Side-chain replacements in a minibinder against ApaG

The target was the bacterial protein ApaG.

Target sequence: MKKTDKIKVKAVTSYIAAQSDPAHHKFVWSYDITITNEGSEIVQLLHRYWRITDMTGKVEEVHGAGVVGLQPLIKPGREFTYTSYCQLTTPQGTMEGHYEIQNLEEEHFSVAIPKFILSAPSSITKTFRSRLH

Starting sequence of the 70-residue binder: MSSNYISVVVFLPDEDDDKYSLIAFELRKNGKIKFLKLKLKPYISDEEARERGLKKAQEIAKKHGLELKV

Co-folded model of the target and the binder:
């Protein structure tokens, strides 16, 4: 049984119309990440990797220590939840990646962040598409 | 040289453990990394913390010529 099978990652996204400006190709989402430790060992989040793809296929990558410099310890049966934001120049895209974590014996392992979709409301997407030439 | 950006995180701790909202920022400019933190005390709502965190990150981004990223 893989140790990574005991660490669960969930993402929930929300489009933020008030912070977006489609006329200027600014589209903003929040994403809530929950990392749940279903294992028997304390783990520490060391590093994040994100791969973000917009609807034109442009890819951006981010590597960072922990979650914005925070490297929380997550006890067995507990979870760590945070909110962050993603800005694209298109009304649709995807996010995926992984966290690097360690146990108290400093064994390192990677936990996948399953790909999830960023999508603005369909009316905004239709307007964006109609203005592409 | 890495791109110039700011990342922001609103810490949504276990309800049993914390009595404040923590907002953390990571600024990357010209190959240098800077971290900032803001504690919102006394307790406020998660919704207000999210709103204030994003607005503050956008203010910092505009001031320093940074883009908001994950």
């Amino acid at each position: 049984m893989k140790k990574t099978d005991k660490i669960k990652v969930k993402a929930v996204t929300s489009y933020i119309a008030a912070q977006s400006d489609p006329a200027h190709h600014k589209f903003v989402w929040s994403y809530d990440i929950t990392i749940t430790n279903e294992g028997s060992e304390i783990v520490q989040l060391l590093h994040r990797y994100w791969r973000i793809t917009d609807m034109t296929g442009k890819v951006e990558e981010v590597h960072g220590a922990g979650v914005v410099g925070l490297q929380p310890l997550i006890k067995p049966g507990r979870e760590f939840t945070y909110t962050s934001y993603c800005q694209l120049t298109t009304p649709q895209g995807t996010m995926e990646g992984h966290y690097e974590i360690q146990n108290l014996e400093e064994e390192h392992f990677s936990v996948a962040i399953p790909k999830f979709i960023l999508s603005a409301p369909s009316s905004i997407t239709k307007t964006f598409r109609s203005r592409l030439h | 040289m890495s791109s110039n950006y700011i990342s922001v995180v609103v810490f949504l701790p276990d309800e049993d453990d914390d009595k404040y909202s923590l907002i953390a920022f990571e600024l990357r400019k010209n190959g240098k990394i800077k971290f900032l933190k803001l504690k919102l005390k006394p307790y406020i709502s998660d919704e207000e913390a999210r709103e204030r965190g994003l607005k503050k990150a956008q203010e910092i981004a505009k001031k320093h010529g940074l883009e908001l990223k994950v």

Every structure and every effect on binding described here was computed by a prediction model, not measured.

The first mutant combined A24L, Q58H and V70Y. The binder's Ala24 had rested against the target's Val68, Gln58 had hydrogen-bonded to Gln19, and the C-terminal Val70 had nestled among Tyr31, Trp50, Ile52, Val62, Cys86 and Met95. The predicted outcome for target engagement was a large loss. The binder could not be placed reliably. Tyrosine may have crowded that hydrophobic pocket, but the three effects could not be separated.

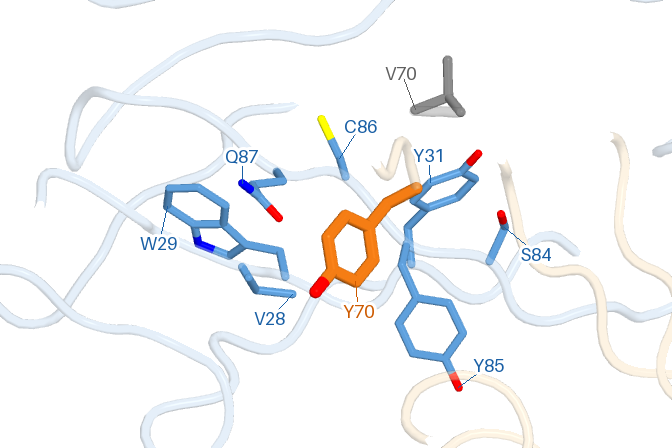
V70Y overlaid on the earlier pose near target Tyr31, Tyr85 and Cys86, with the old side chain gray, the new one orange and target residues blue. These views use one predicted model apiece and draw its polar contacts as dashes; the description keeps to bonds found in a majority of the models.

Next came L12W, K37F and V70P. The binder's Leu12 had only grazed the target's Thr81 and Thr83, Lys37 had brushed Leu70, and Val70 had occupied the pocket. The modelled grip on the target loosened sharply. No dependable complex emerged to show whether the new aromatic rings, the proline or their combination was responsible.

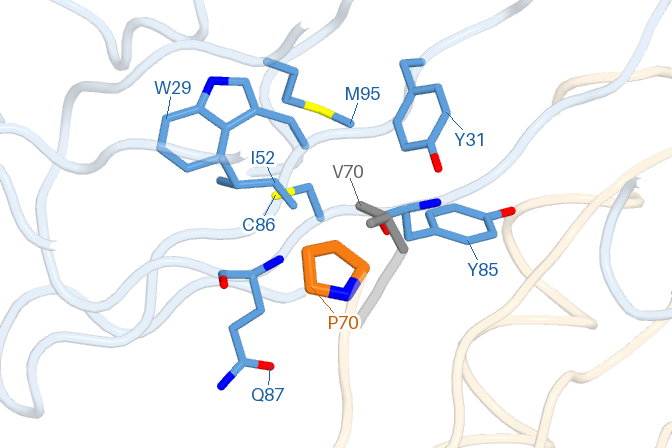
V70P overlaid on the earlier pose near target Tyr31, Ile52 and Met95.

R50K altered the binder's helix, where Arg50 had formed a salt bridge with the target's Asp32, hydrogen-bonded to and packed against Thr83, and made a backbone hydrogen bond with Tyr85. Carrying R50K, the binder was predicted to interact more strongly than the starting design, and it became the running best. Lysine kept everything except the hydrogen bond to Thr83. Its positive charge still suited Asp32, though the contacts did not explain the gain.

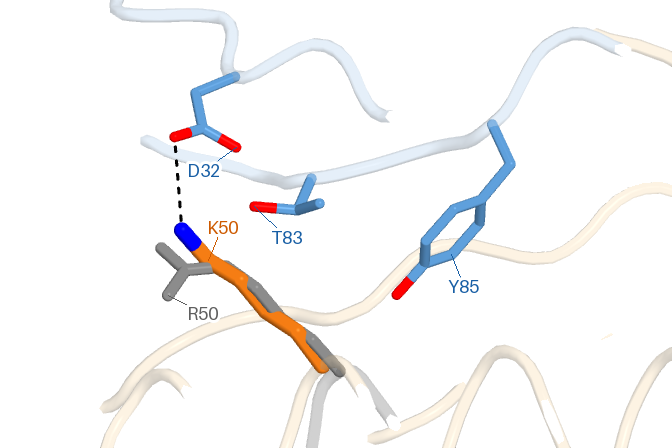
R50K beside target Asp32, Thr83 and Tyr85.

V10L, F11Y and E26K were tried together. The binder's Val10 had paired its backbone with the target's Thr83 and leaned on Tyr85. Phe11 had touched Val67, Leu70, Phe80 and Tyr82, while Glu26 had bridged to Arg48 and packed against Val68. The trio was worth a look because it severely impaired predicted binding. Its pose was uncertain. Putting a positive charge opposite Arg48 was one plausible cause, and bringing a hydroxyl into a nonpolar patch was another.

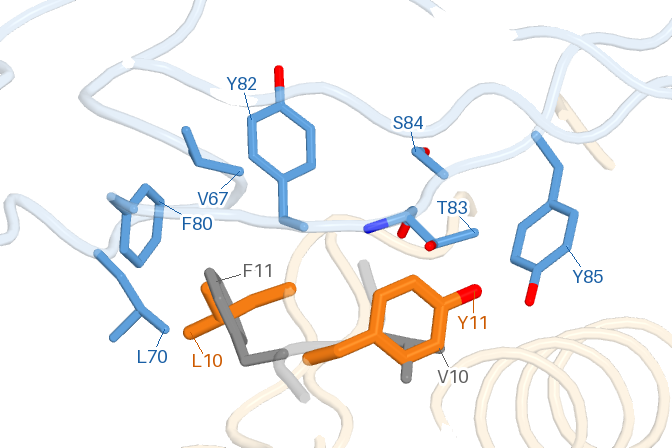
F11Y and V10L overlaid on the earlier pose near target Phe80, Tyr82 and Tyr85.

F35L affected the binder's third strand, where Phe35 had lain across the target's Val68 and Gly69. Introducing it lowered the predicted affinity. Leucine made only glancing contact with either residue. Glycine leaves its backbone exposed, and a broad, flat ring probably covered that surface better.

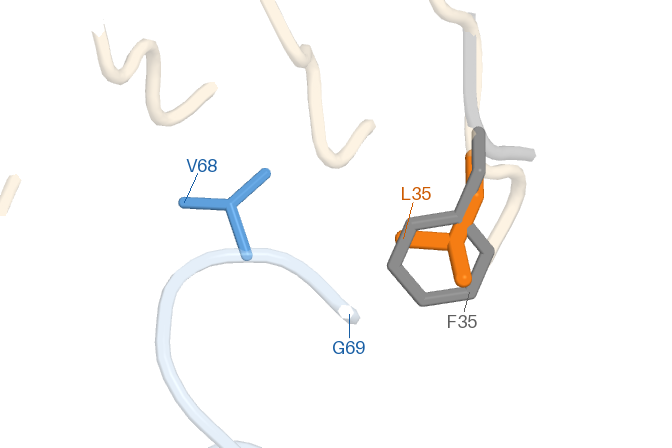
F35L beside target Val68 and Gly69.

The next mutant carried V8T, A24I and K50L. The binder's Val8 had made a backbone hydrogen bond with the target's Ser84 and packed against Tyr85. Ala24 had touched Val68, and Lys50 had engaged Asp32, Thr83 and Tyr85. The computed result for engagement was a heavy loss, without a trustworthy pose. Leucine could not have kept the salt bridge to Asp32, although the other replacements may also have contributed.

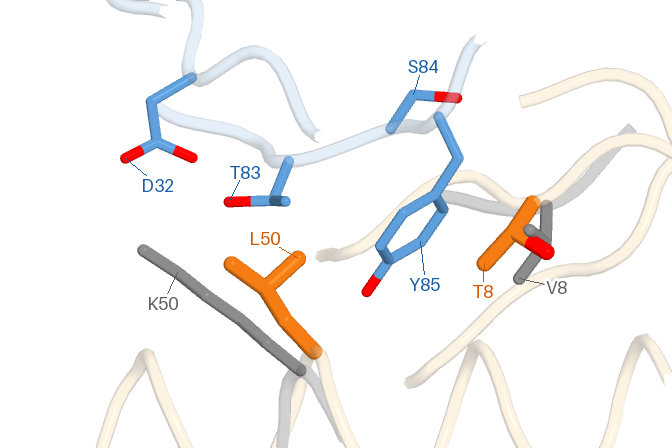
V8T and K50L overlaid on the earlier pose near target Asp32, Ser84 and Tyr85.

V9Y, F25R and E26W followed. The binder's Val9 had fitted against the target's Val67, Val68 and Tyr82, Phe25 had skimmed Val68, and Glu26 had paired with Arg48. The predicted grip became far looser, and the binder found no convincing position. Added bulk, the missing acid or disruption of the binder's own sheet could each have played a part.

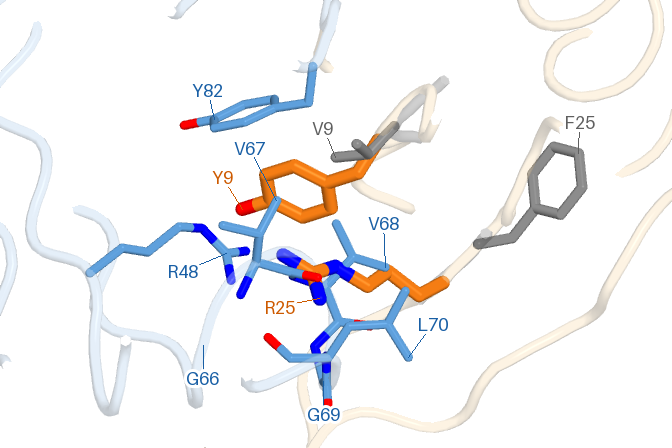
V9Y and F25R overlaid on the earlier pose near target Val67, Val68 and Tyr82.

V10H changed only the binder residue that paired with the target's Thr83 backbone and packed against Tyr85. With V10H, the modelled interaction was much weaker than that of the running best. No reliable geometry remained to inspect. Valine's branched side chain favors a strand conformation, so the larger, more polar histidine may have unsettled the pairing even though the hydrogen bond involved only backbone atoms.

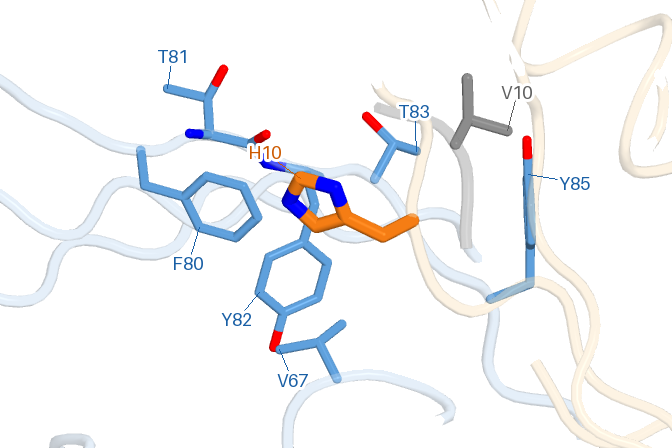
V10H overlaid on the earlier pose near target Thr83 and Tyr85.

V70I added one carbon to the binder residue in the target's hydrophobic pocket. It was instructive because it impaired predicted binding. Isoleucine still packed against Ile52 and Val62, but no longer against Tyr31, Trp50, Cys86 or Met95. The binder's Arg28 also came close to the target's Arg48, a like charge. The longer side chain apparently seated less well.

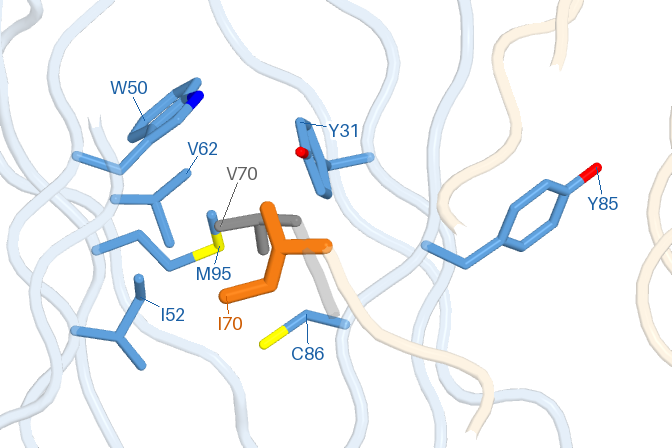
V70I with target Tyr31, Trp50, Ile52, Val62, Cys86 and Met95.

F25I replaced a second-strand binder residue that had made only slight contact with the target's Val68. Introducing it reduced the computed affinity. Isoleucine touched Val68 just as lightly, and the binder's Asp16 even gained a salt bridge with the target's Arg78. These contacts did not account for the decline; the ring may have supported the binder's own fold.

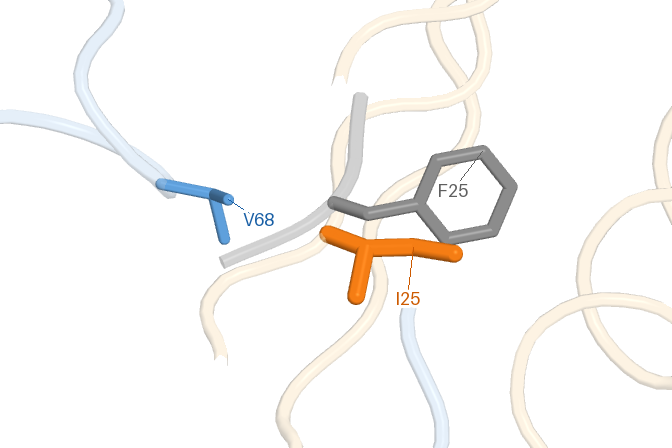
F25I beside target Val68.

R28T shortened the binder's Arg28, which had hydrogen-bonded to the backbone of the target's His63. The predicted effect on engagement was a loss. Threonine made no lasting contact with the target. Although it can donate a hydrogen bond, it probably lacked the reach.

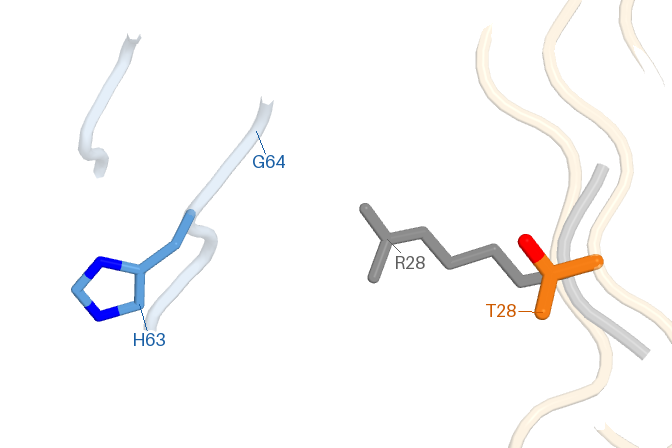
R28T near target His63 and Gly64.

R28G removed that binder side chain entirely, and with it the group that bonded to the target's His63. The modelled grip loosened greatly, leaving the pose in doubt. Besides giving up the hydrogen bond, glycine may have made the strand too flexible, which would fit its faring worse than threonine.

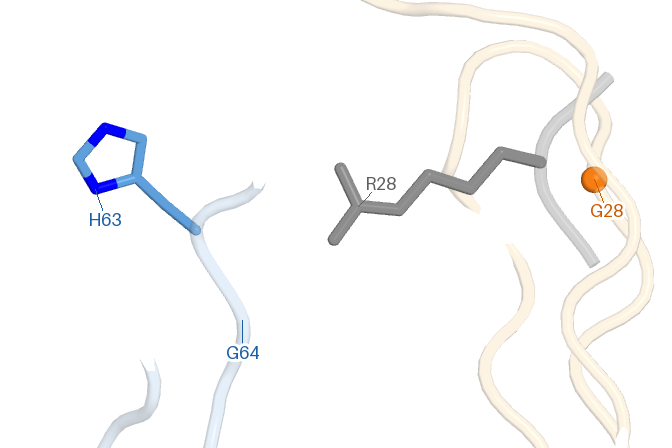
R28G overlaid on the earlier pose near target His63 and Gly64.

S3E, Q58L and V70P were then combined. The binder's Ser3 had made no persistent target contact, Gln58 had hydrogen-bonded to the target's Gln19, and Val70 had sat in the pocket. Carrying all three, the binder formed a stronger predicted interaction than the running best and took its place. Glu3 remained free, Leu58 packed against Gln19, and Pro70 kept the pocket contacts except Cys86. The binder's Leu54 also gained the target's Val28. Better nonpolar packing along the helix may have helped, but no replacement could be credited alone. Proline, present in the second mutant too, could evidently be accommodated.

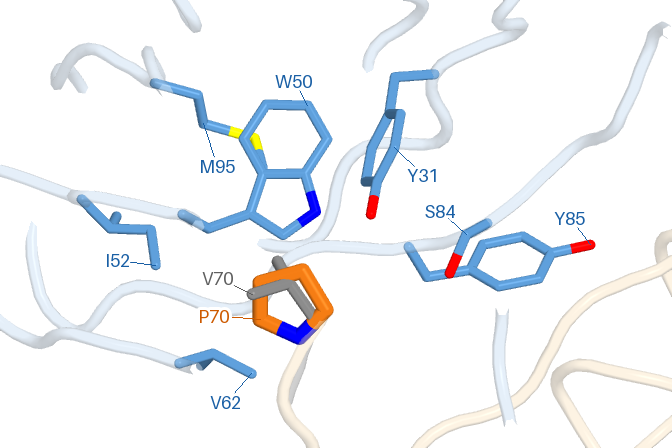
V70P with target Tyr31, Trp50, Ile52, Val62 and Met95.

The following mutant carried D16S, L54I and P70I. The binder's Asp16 had formed a salt bridge with the target's Arg78, Leu54 had packed against Ile16, Gln19, Val28 and Tyr85, and Pro70 had filled the pocket. The set was notable for badly impairing predicted binding. Ser16 lost touch with the target, Ile54 kept only Gln19 and Tyr85, and Ile70 exchanged Met95 for Cys86. The binder's Lys69 also left the target's Val62, while its Glu67 moved away from the like-charged Glu60. The lost salt bridge and thinner packing probably outweighed that relief.

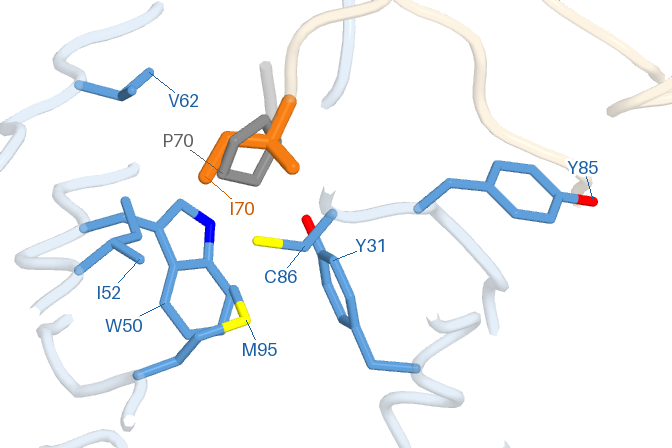
P70I with target Tyr31, Trp50, Ile52, Val62 and Cys86.

A24L was then tested alone. In the running best, the binder's Ala24 only brushed the target's Val68 and Leu70. Introducing leucine left the predicted affinity about the same, and it was not kept. Leu24 packed against Val68, and the binder's Val10 gained contact with the target's Tyr85, without evident benefit. This tolerance suggested that the first mutant's trouble lay in its other replacements, although the background had since changed.

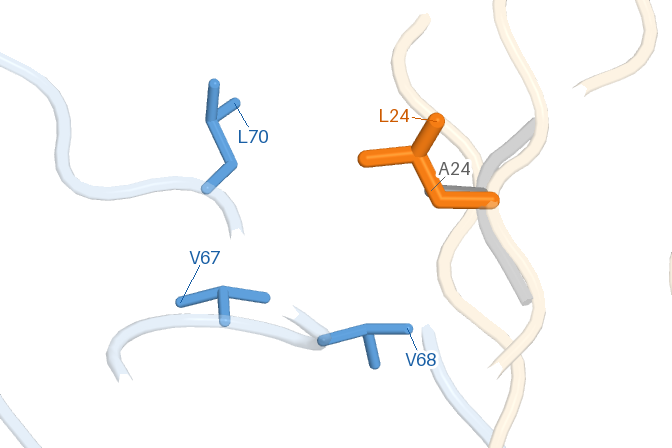
A24L near target Val67, Val68 and Leu70.

V8D, V9Y and P70V came next. The binder's Val8 had engaged the target's Ser84 and Tyr85, Val9 had packed against Val67, Val68 and Tyr82, and Pro70 had held the pocket. The predicted outcome for engagement was a steep loss, with no credible placement. Valine had already fitted at position 70, so the charge or the bulk added to the first strand seemed the likelier cause.

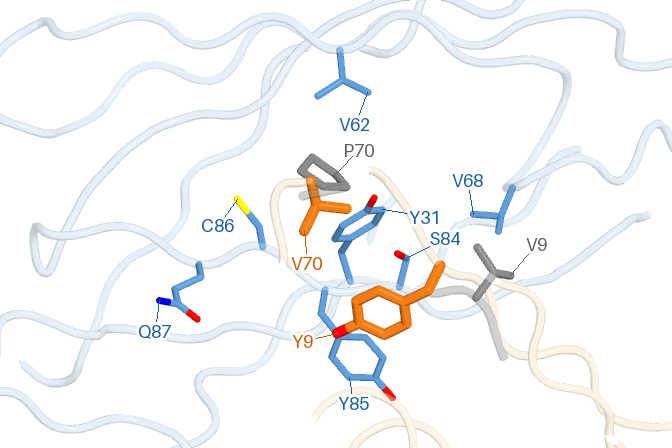
P70V and V9Y overlaid on the earlier pose near target Tyr31, Val62 and Val68.

F11L trimmed the binder's Phe11, which had packed against the target's Val67, Leu70, Phe80 and Tyr82. The modelled grip tightened, and this mutant became the running best. Leucine gave up Val67 but kept the others. The binder's Ala24 now packed against the target's Leu70, and its Pro70 reached Cys86. A smaller nonpolar side chain may have let the whole binder settle more closely.

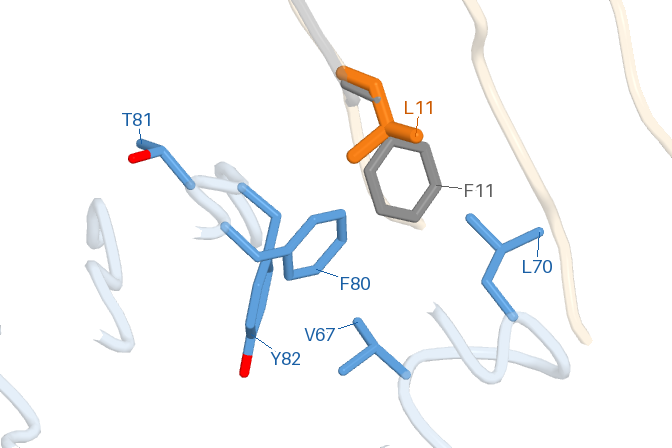
F11L with target Val67, Leu70, Phe80 and Tyr82.

R28H put a ring in place of the binder arginine that hydrogen-bonded to the target's His63 backbone. Carrying R28H, the binder was predicted to interact far more weakly than the running best, and its position could not be established. Like threonine and glycine, histidine presumably fell short of arginine's reach, and it is also mostly uncharged at neutral pH.

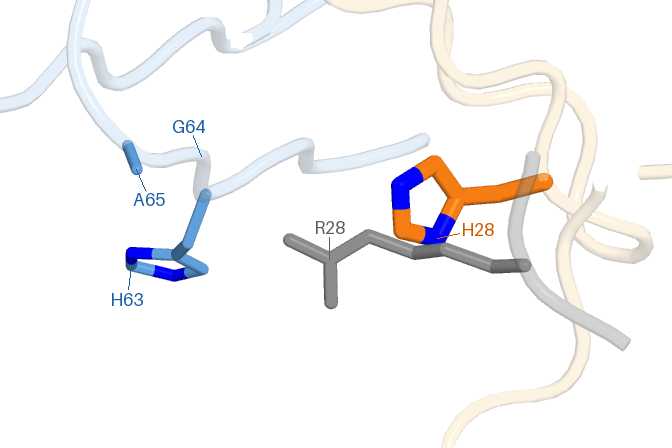
R28H overlaid on the earlier pose near target His63, Gly64 and Ala65.

The best design overall carried S3E, F11L, R50K, Q58L and V70P. It was predicted to bind far better than the starting design, with a confidently modelled interface.

Final sequence: MSENYISVVVLLPDEDDDKYSLIAFELRKNGKIKFLKLKLKPYISDEEAKERGLKKALEIAKKHGLELKP

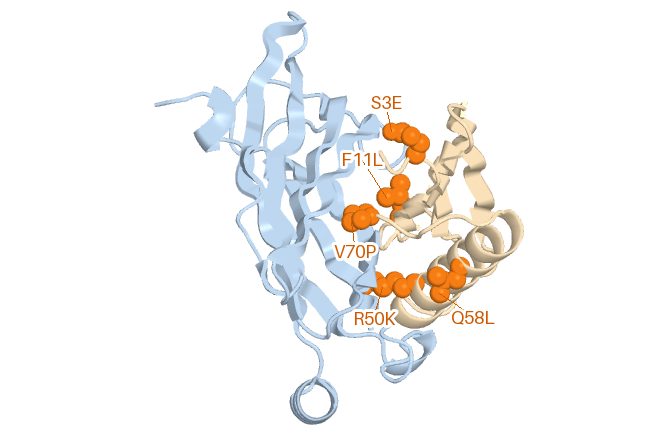
The whole final complex, with the target pale blue, the binder pale orange and the side chains that differ from the start as orange spheres.

The predictions favored a binder whose first strand lay along the target's Thr83 to Tyr85, held by backbone hydrogen bonds. Valines at binder positions 8, 9 and 10 suited this strand, and every mutant that altered them fared much worse, although only V10H was tested alone. Nonpolar size had to match each site. Leucine was preferred to phenylalanine at position 11, against the target's Leu70, Phe80 and Tyr82, whereas phenylalanine was preferred to leucine at position 35, over Val68 and Gly69. The pocket around the target's Tyr31, Trp50 and Ile52 took a compact proline or valine at position 70, and the final proline also made a backbone hydrogen bond with Arg48. On the binder's helix, leucines at 54 and 58 covered the area around the target's Gln19.

Among polar contacts, the predictions favored the binder's Lys50 opposite Asp32 and its long Arg28 reaching the His63 backbone. The best design also retained Glu26 opposite the target's Arg48 and Lys69 opposite Glu60. The changes to avoid, as modelled, were shortening Arg28, putting histidine at 10 or isoleucine at 70, and trading Phe25 for isoleucine despite its slight contact. Removing salt bridges also looked risky, though that evidence came only from combined replacements.